Designing an antibody Fv against a DUF1858 domain-containing protein

The starting design is an antibody Fv set against a DUF1858 domain-containing protein, possibly a single domain of it.

Target: MYIDLNKSIYDLCKEDPKIIEIMNTLGFTDITKPAMMNTVGKMMTISKGARMKNIDITTIKNRFIEQGYNIGEAKEDPK

Starting design: VH: QVQLVQSGAEVKKPGESVKVSCKASGYPFDLALAHWVRQAPGQGLEWMGWIFLGNGKKQYNEKFKGRVTITADKSTSTAYMELSSLRSEDTAVYYCARIDLDSEYWGQGTTVTVSS VL: DIQMTQSPSSLSASVGDRVTITCKASQNIKKYLAWYQQKPGKAPKLLISSFGTLQSGVPSRFSGSGSGTDFTLTISSLQPEDFATYFCQQDYTETYTFGQGTKVEIK

Folding the sequences together gives this model.
């Protein structure tokens, strides 16, 4: 399974609803509310959220890896 | 560390309007819902509406029958709530709140007194 | 339009008591229910978000349970700082609804 941490949380959860459960285990429960998902979730990414909450993105990446995901990043590999 | 600072107390007469401001800092303006909640003296909490600061999408409590208007000004990072055709039962503390990914922040409240 | 009904409207309790407050929704809201604490002259404080998630800095004596229409806030051993008014709130729809509140007073 693949997850791009720079994709909107709305799009991630629409493609894979299991991500909602993982977000809850990380304590990001407000985004799971319908009003939040249909507004903020369309503009928020996991990367932006981690930065704004001063959460080490590595902690979040490891949680997804434990659940069987491969991590995608906005940064390109070298040549 | 989001901080919400609301405008000061207001005294109004029936039939007038009031506009309460809520200025935010420490959070990107367009990544939150801004809620307005009021509380009459000795009463519970009453949700009035929200605005999504990213695109201006809104929801209102139908109880207010179009008397409430919620807006935002991106250049000042300020949300507004305007309540028109004031009645004595609109006397309350008016709170703004902001909800982001995992946190909820509240302003200090603005007392609005409507008396004849 | 989802109505939220709290019970009781008020209660008196002593430090160390187990306190339970219930909240009923007029329709199935799954687990989309939050609990707030409010002290006099202060803004409400979120204690427990939807899915029973305890907020950061909230003591572990607070817990939320329930699903569907019936929900409970439990304070396992009441402390002096817990005397306050508690509100439930549904966030299942895009329009929010609060319960009428439950005042917890010193006996």

Nothing here is measured: structures and outcomes alike are computed predictions. Numbering runs sequentially along each chain. Binder residues carry the label VH or VL, and unlabelled residues are the target's.

VH L31, L33, W50 and F52 cover a largely hydrophobic target surface formed by A35, M36, T39, V40, M43, M44 and M52. CDR-H3 hydrogen-bonds to D30 and I31 and forms salt bridges with K53. VL D91 pairs with K33, and VL E94 hydrogen-bonds to N38. This design is our first lead.

1. With VL Y32F/F51H applied, predicted binding is roughly maintained. VL F32 keeps the tyrosine's contact with P34 and adds K33, while VL H51 rests against N24, which the phenylalanine only grazes. The closer fit brings no clear benefit, so the current lead stays.

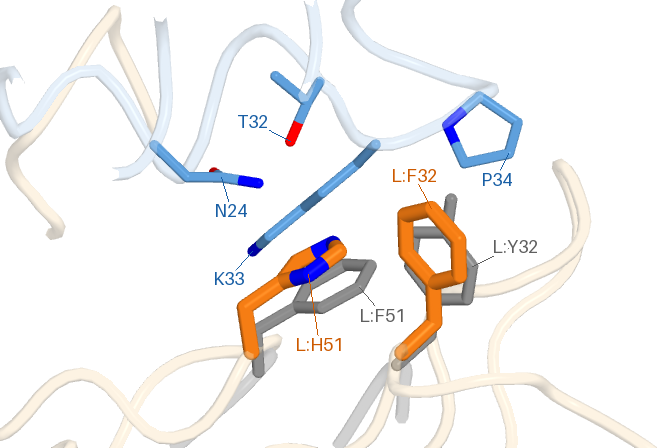
VL Y32F/F51H near N24, T32, K33 and P34, with old side chains gray, new ones orange and target residues blue. Only one of the repeated predictions is pictured each time, with dashes for its possible hydrogen bonds; some don't hold up in repeat predictions, and the text doesn't count them.

2. For VH L31Y with VL T53I, the model expects binding to rise. VH Y31 meets the same M43, M44 and M52 as the leucine, and VL I53 keeps T29 while adding N24. Aromatic rings sit well against methionine, a plausible reason for the gain, though either swap could be responsible. Both are carried forward.

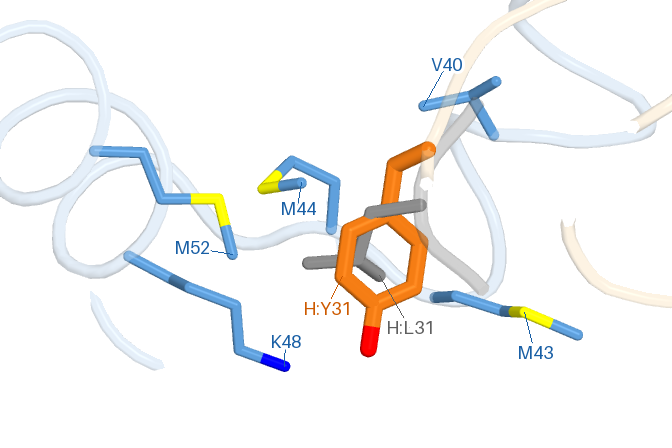
VH L31Y beside target M43, M44, K48 and M52.

3. If VH L33H/L101D is introduced, the predicted verdict is improvement. VH H33 gives up A35, keeps M36 and adds a hydrogen bond to T39. VH D101 loses the leucine's backbone hydrogen bonds and its seat among F28, I31, M44, G49 and K53. The histidine may outweigh that loss, but the swaps are not separated. This becomes the current lead.

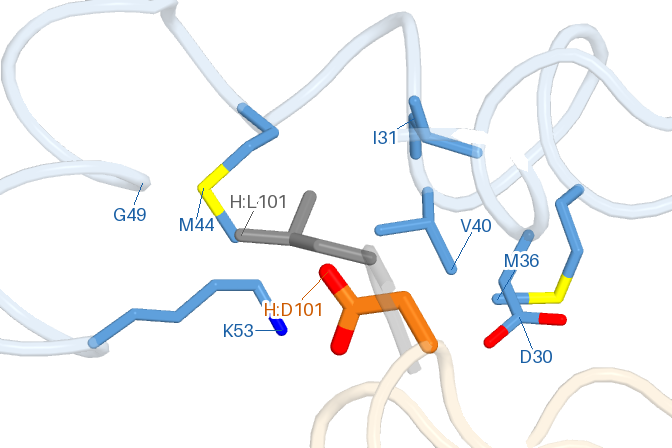
VH L101D near target D30, I31, M44 and K53.

4. With VH F52T/D101H applied, modelled binding is about the same. VH H101 settles against F28, I31 and G49 and restores the backbone bonds to D30 and I31, while VH T52 loses the phenylalanine's contacts with V40 and M43. Gain and loss may cancel, and neither swap is kept.

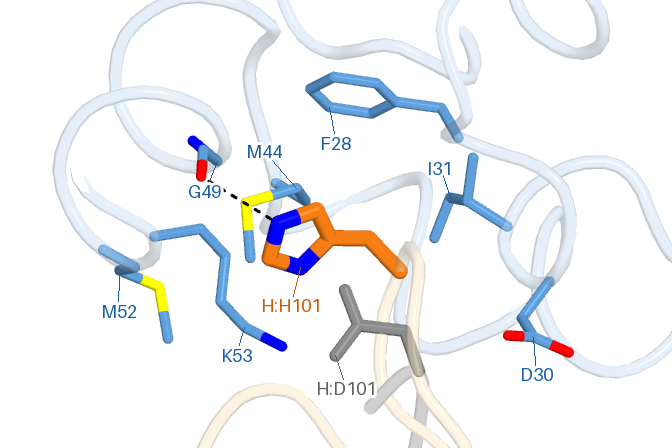
VH D101H among target F28, D30, I31, G49 and K53.

5. For VH D100R with VL Y32I/S49Y/S50W, the model expects binding to fall sharply. In the current lead, VL Y32 hydrogen-bonds to T32 and the other three residues only skim the target. The variant cannot be placed reliably, so its contacts offer no explanation. It is dropped.

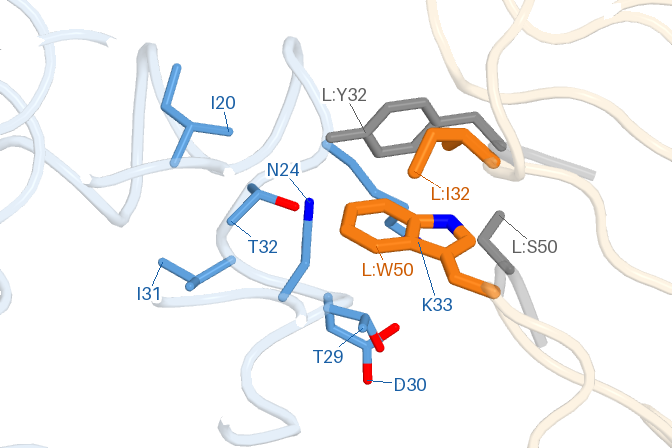
VL Y32I/S50W laid onto the earlier design's pose, near target T29, T32 and K33.

6. If VH Y31L/H33N is introduced, the prediction is severe impairment. VH L31 keeps M43 but loses M44 and the hydrogen bond that the tyrosine makes to K48 in the current lead. VH N33 still hydrogen-bonds to T39 but no longer lies against it. Thinner coverage of this surface is a likely cause, and the current lead stands.

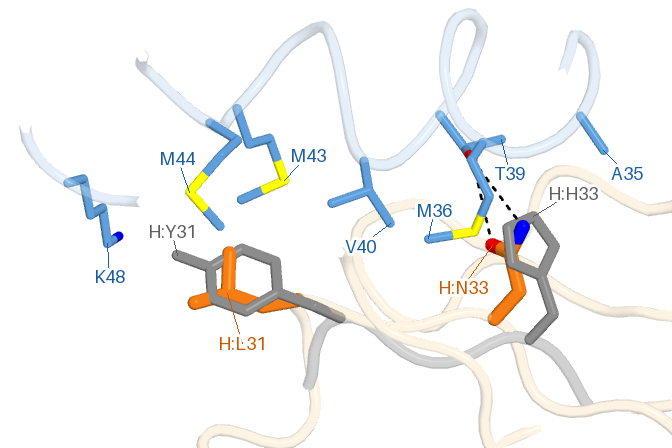
VH Y31L/H33N near target M36, T39, M43, M44 and K48.

7. With VH Y31A and VL D91F applied, predicted binding is greatly reduced. Alanine is too short to reach M43, M44 or K48. VL F91 still touches K33 but cannot form the aspartate's salt bridge. Each swap removes a polar link to a lysine, and either may matter. Both are discarded.

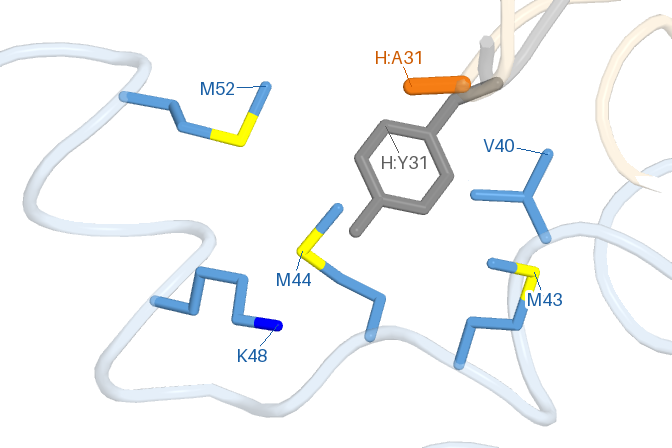
VH Y31A near target V40, M43, M44 and K48.

8. For VL Y32W/E94Y, the model expects a steep fall in binding. VL W32 reaches I20 and P34 but gives up the hydrogen bond to T32. VL Y94 keeps the glutamate's partners, including N38, without its charge. Contacts with T39 and T29 are lost elsewhere, so the larger rings may disturb the fit, though the size of the drop is unexplained. Neither is kept.

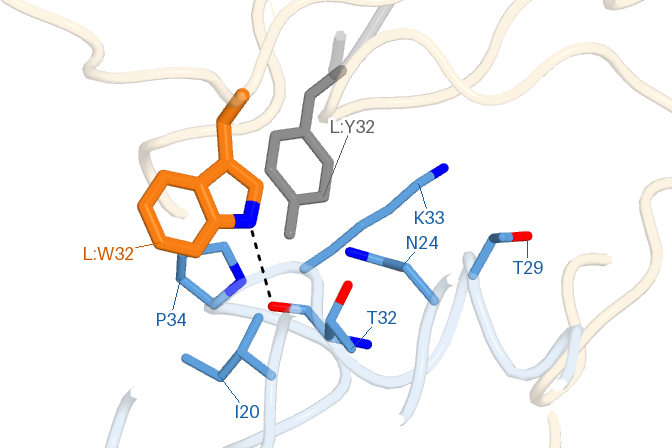
VL Y32W beside target I20, T32, K33 and P34.

9. If VH H33S/F52V and VL T93E/E94D are introduced, the computed verdict is impairment. The smaller VH side chains let go of T39, V40 and M43, VL D94 loses the hydrogen bond to N38, and VL E93 finds no lasting partner. The pose shifts, perhaps because several anchoring side chains shrink at once. The current lead stays.

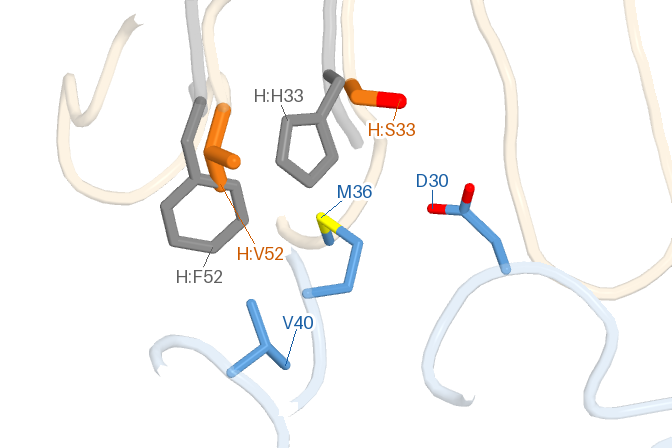
VH H33S/F52V near target D30, M36 and V40, with the old binder laid onto the new pose.

10. With VH Y31R/F52H/K57Q and VL D91G applied, binding is predicted to be much weaker. The swaps replace both rings lying against M43, a lysine touching T39 and the acidic partner of K33. Arginine seems a poor match for methionines bordered by K48, but no dependable pose emerges to support that idea. The variant is dropped.

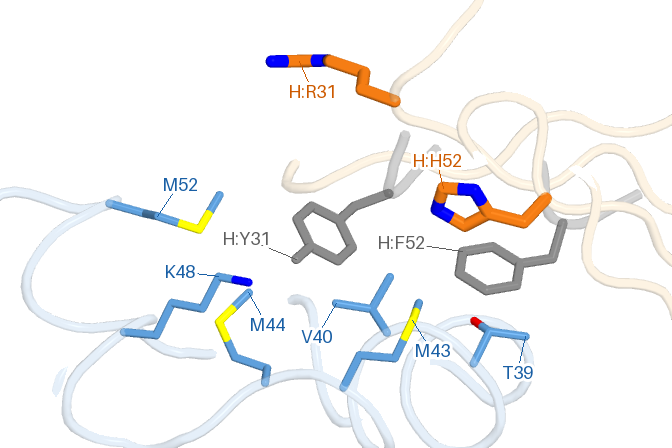
VH Y31R/F52H with target T39, V40, M43, M44 and K48.

11. For VH F52Y/D102L with VL S50N/Y96F, the model expects binding to fall. VH L102 trades a salt bridge with K53 for nonpolar contact with G27, F28, K53 and I55, and VH Y52 loses M43. The VL swaps change little locally. The new contacts apparently fail to repay the losses, and the current lead stands.

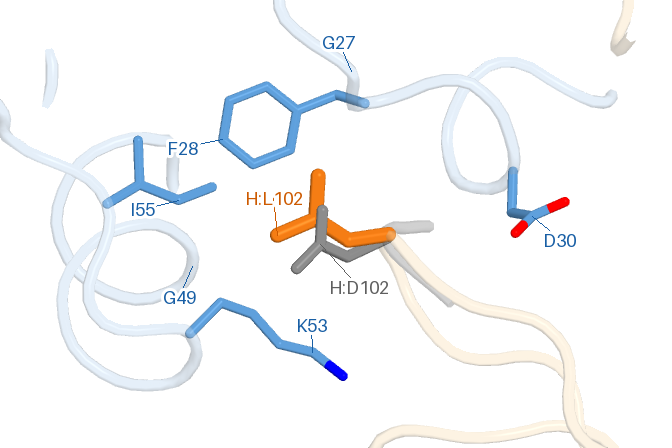
VH D102L near target G27, F28, K53 and I55, with the old binder laid onto the new pose.

12. If VL D91Q is introduced, the predicted verdict is improvement. Glutamine stays against K33, replacing the salt bridge with a hydrogen bond, while VH D101 gains hydrogen bonds to T29 and D30. As a lone swap, it earns the credit. A neutral amide may be cheaper to bury than a carboxylate while still satisfying the lysine. This becomes the current lead.

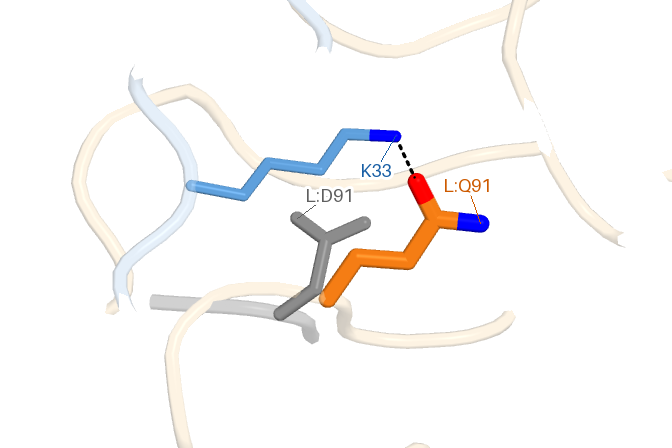
VL D91Q beside target K33.

13. With VH Y31F/H33Q applied, modelled binding is greatly reduced. VH F31 keeps M43 and M52 but loses M44 and, having no hydroxyl, the bond to K48. VH Q33 retains the histidine's partners and adds a hydrogen bond to the A35 backbone. This suggests that the hydroxyl matters, although losing the histidine ring could also contribute. Neither swap is kept.

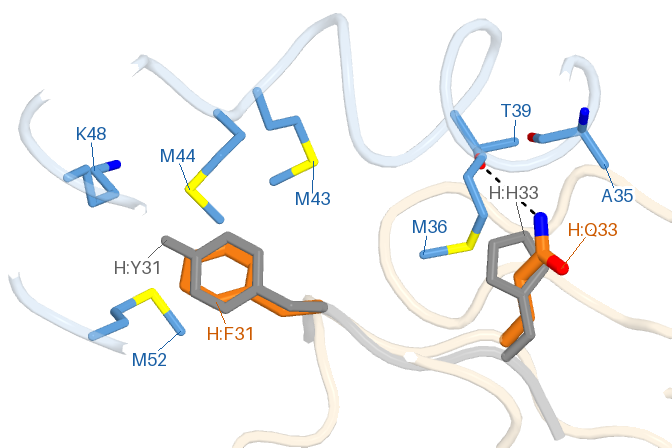
VH Y31F/H33Q near target A35, T39, M43, M44 and K48.

14. For VH Y31D/F52L, the model expects binding to fall. Of the tyrosine's partners, VH D31 retains only M44, forming no salt bridge with K48. VH L52 keeps T39 and V40 but misses M43. Taking both rings off that methionine is probably costly, and the current lead stays.

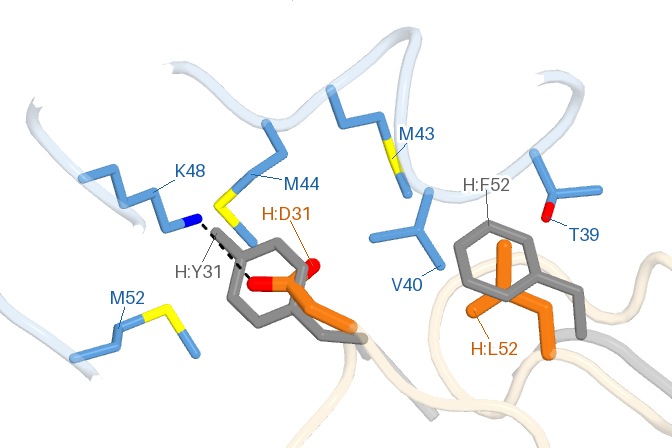
VH Y31D/F52L near target T39, V40, M43, M44 and K48.

15. If VH I99V/D101I and VL K31L/T93S are introduced, the computed verdict is improvement. The outgoing VH D101 pairs with K33 but sits near the like-charged D30. VH I101 instead nestles among F28, I31, M44, G49 and K53, bonding backbone to backbone with D30 and I31. VH V99 gains D30 and M36, and VH D100 regains its salt bridge with K53. The VL positions hardly engage the target, so CDR-H3 is the likelier source. All four swaps are carried forward.

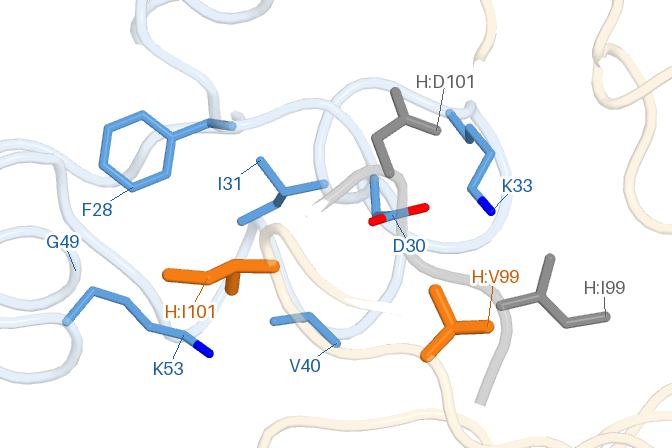
VH I99V/D101I near target F28, D30, I31 and K53, with the old binder laid onto the new pose.

16. With VH Y27R/Y31L/F52I and VL Y96W applied, expected binding is greatly reduced. VH L31 loses M44, K48 and M52, VH I52 keeps only T39, and VL W96 leaves A35. VH R27, like the tyrosine before it, remains peripheral. New contacts from VH F29 to M44 and M52 apparently cannot compensate, and the variant is dropped.

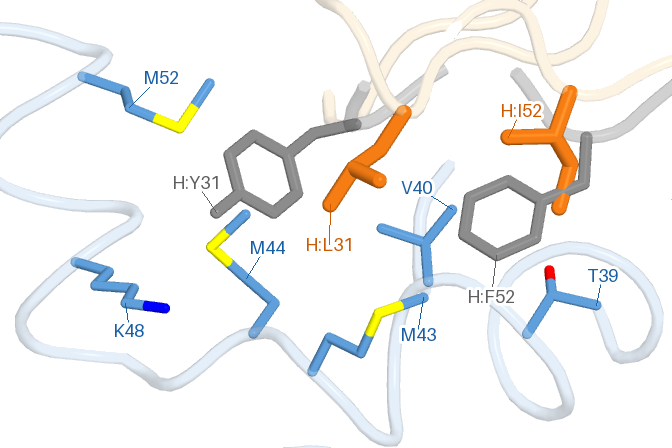
VH Y31L/F52I near target T39, V40, M43, K48 and M52.

17. For VH L53P with VL E94L, the model expects binding to fall. VL L94 keeps A35 but cannot hydrogen-bond to N38. VH position 53 has no stable target contact before or after, though proline could alter the loop next to VH F52. Either change may be responsible, and neither is kept.

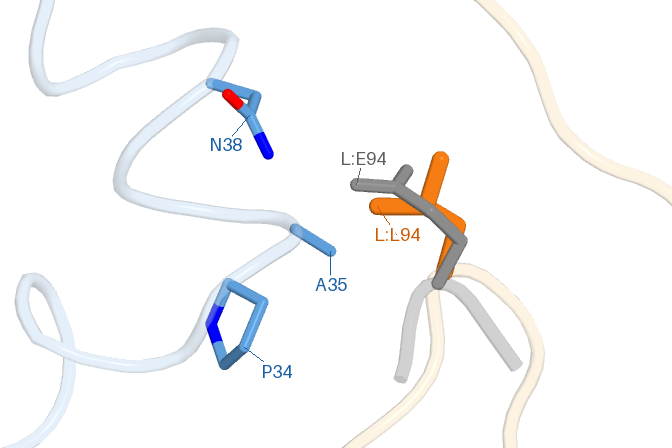
VL E94L beside target P34, A35 and N38.

The best design overall is variant 15, which has a confidently modelled interface and is predicted to bind far better than the start. It carries VH L31Y/L33H/I99V/L101I and VL K31L/T53I/D91Q/T93S.

Final design: VH: QVQLVQSGAEVKKPGESVKVSCKASGYPFDYAHAHWVRQAPGQGLEWMGWIFLGNGKKQYNEKFKGRVTITADKSTSTAYMELSSLRSEDTAVYYCARVDIDSEYWGQGTTVTVSS VL: DIQMTQSPSSLSASVGDRVTITCKASQNIKLYLAWYQQKPGKAPKLLISSFGILQSGVPSRFSGSGSGTDFTLTISSLQPEDFATYFCQQQYSETYTFGQGTKVEIK

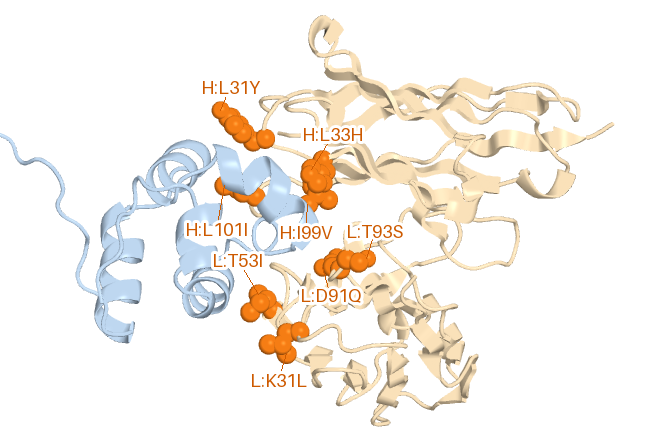
The final complex, with the target pale blue, the binder pale orange and side chains that differ from the start as orange spheres.

What does this target want? The predictions favor aromatic cover for its methionines: tyrosine at VH 31, spanning M43, M44 and M52 and hydrogen-bonding to K48; phenylalanine at VH 52, over T39, V40 and M43; and histidine at VH 33, touching M36 and bonding to T39. In CDR-H3, the favored combination places isoleucine at VH 101 against F28 and I31, flanked by aspartates that pair with K53, although VH 101 also accommodates polar residues.

On the VL side, the predictions favor hydrogen-bonding side chains: glutamine at VL 91 facing K33, tyrosine at VL 32 for T32 and glutamate at VL 94 for N38. They argue against replacing VH Y31 or H33, shrinking VH F52, putting tryptophan at VL 32 or 96, and trading polar partners for purely hydrophobic ones. Only VL D91Q is tested alone, so the other preferences are inferences from combined swaps.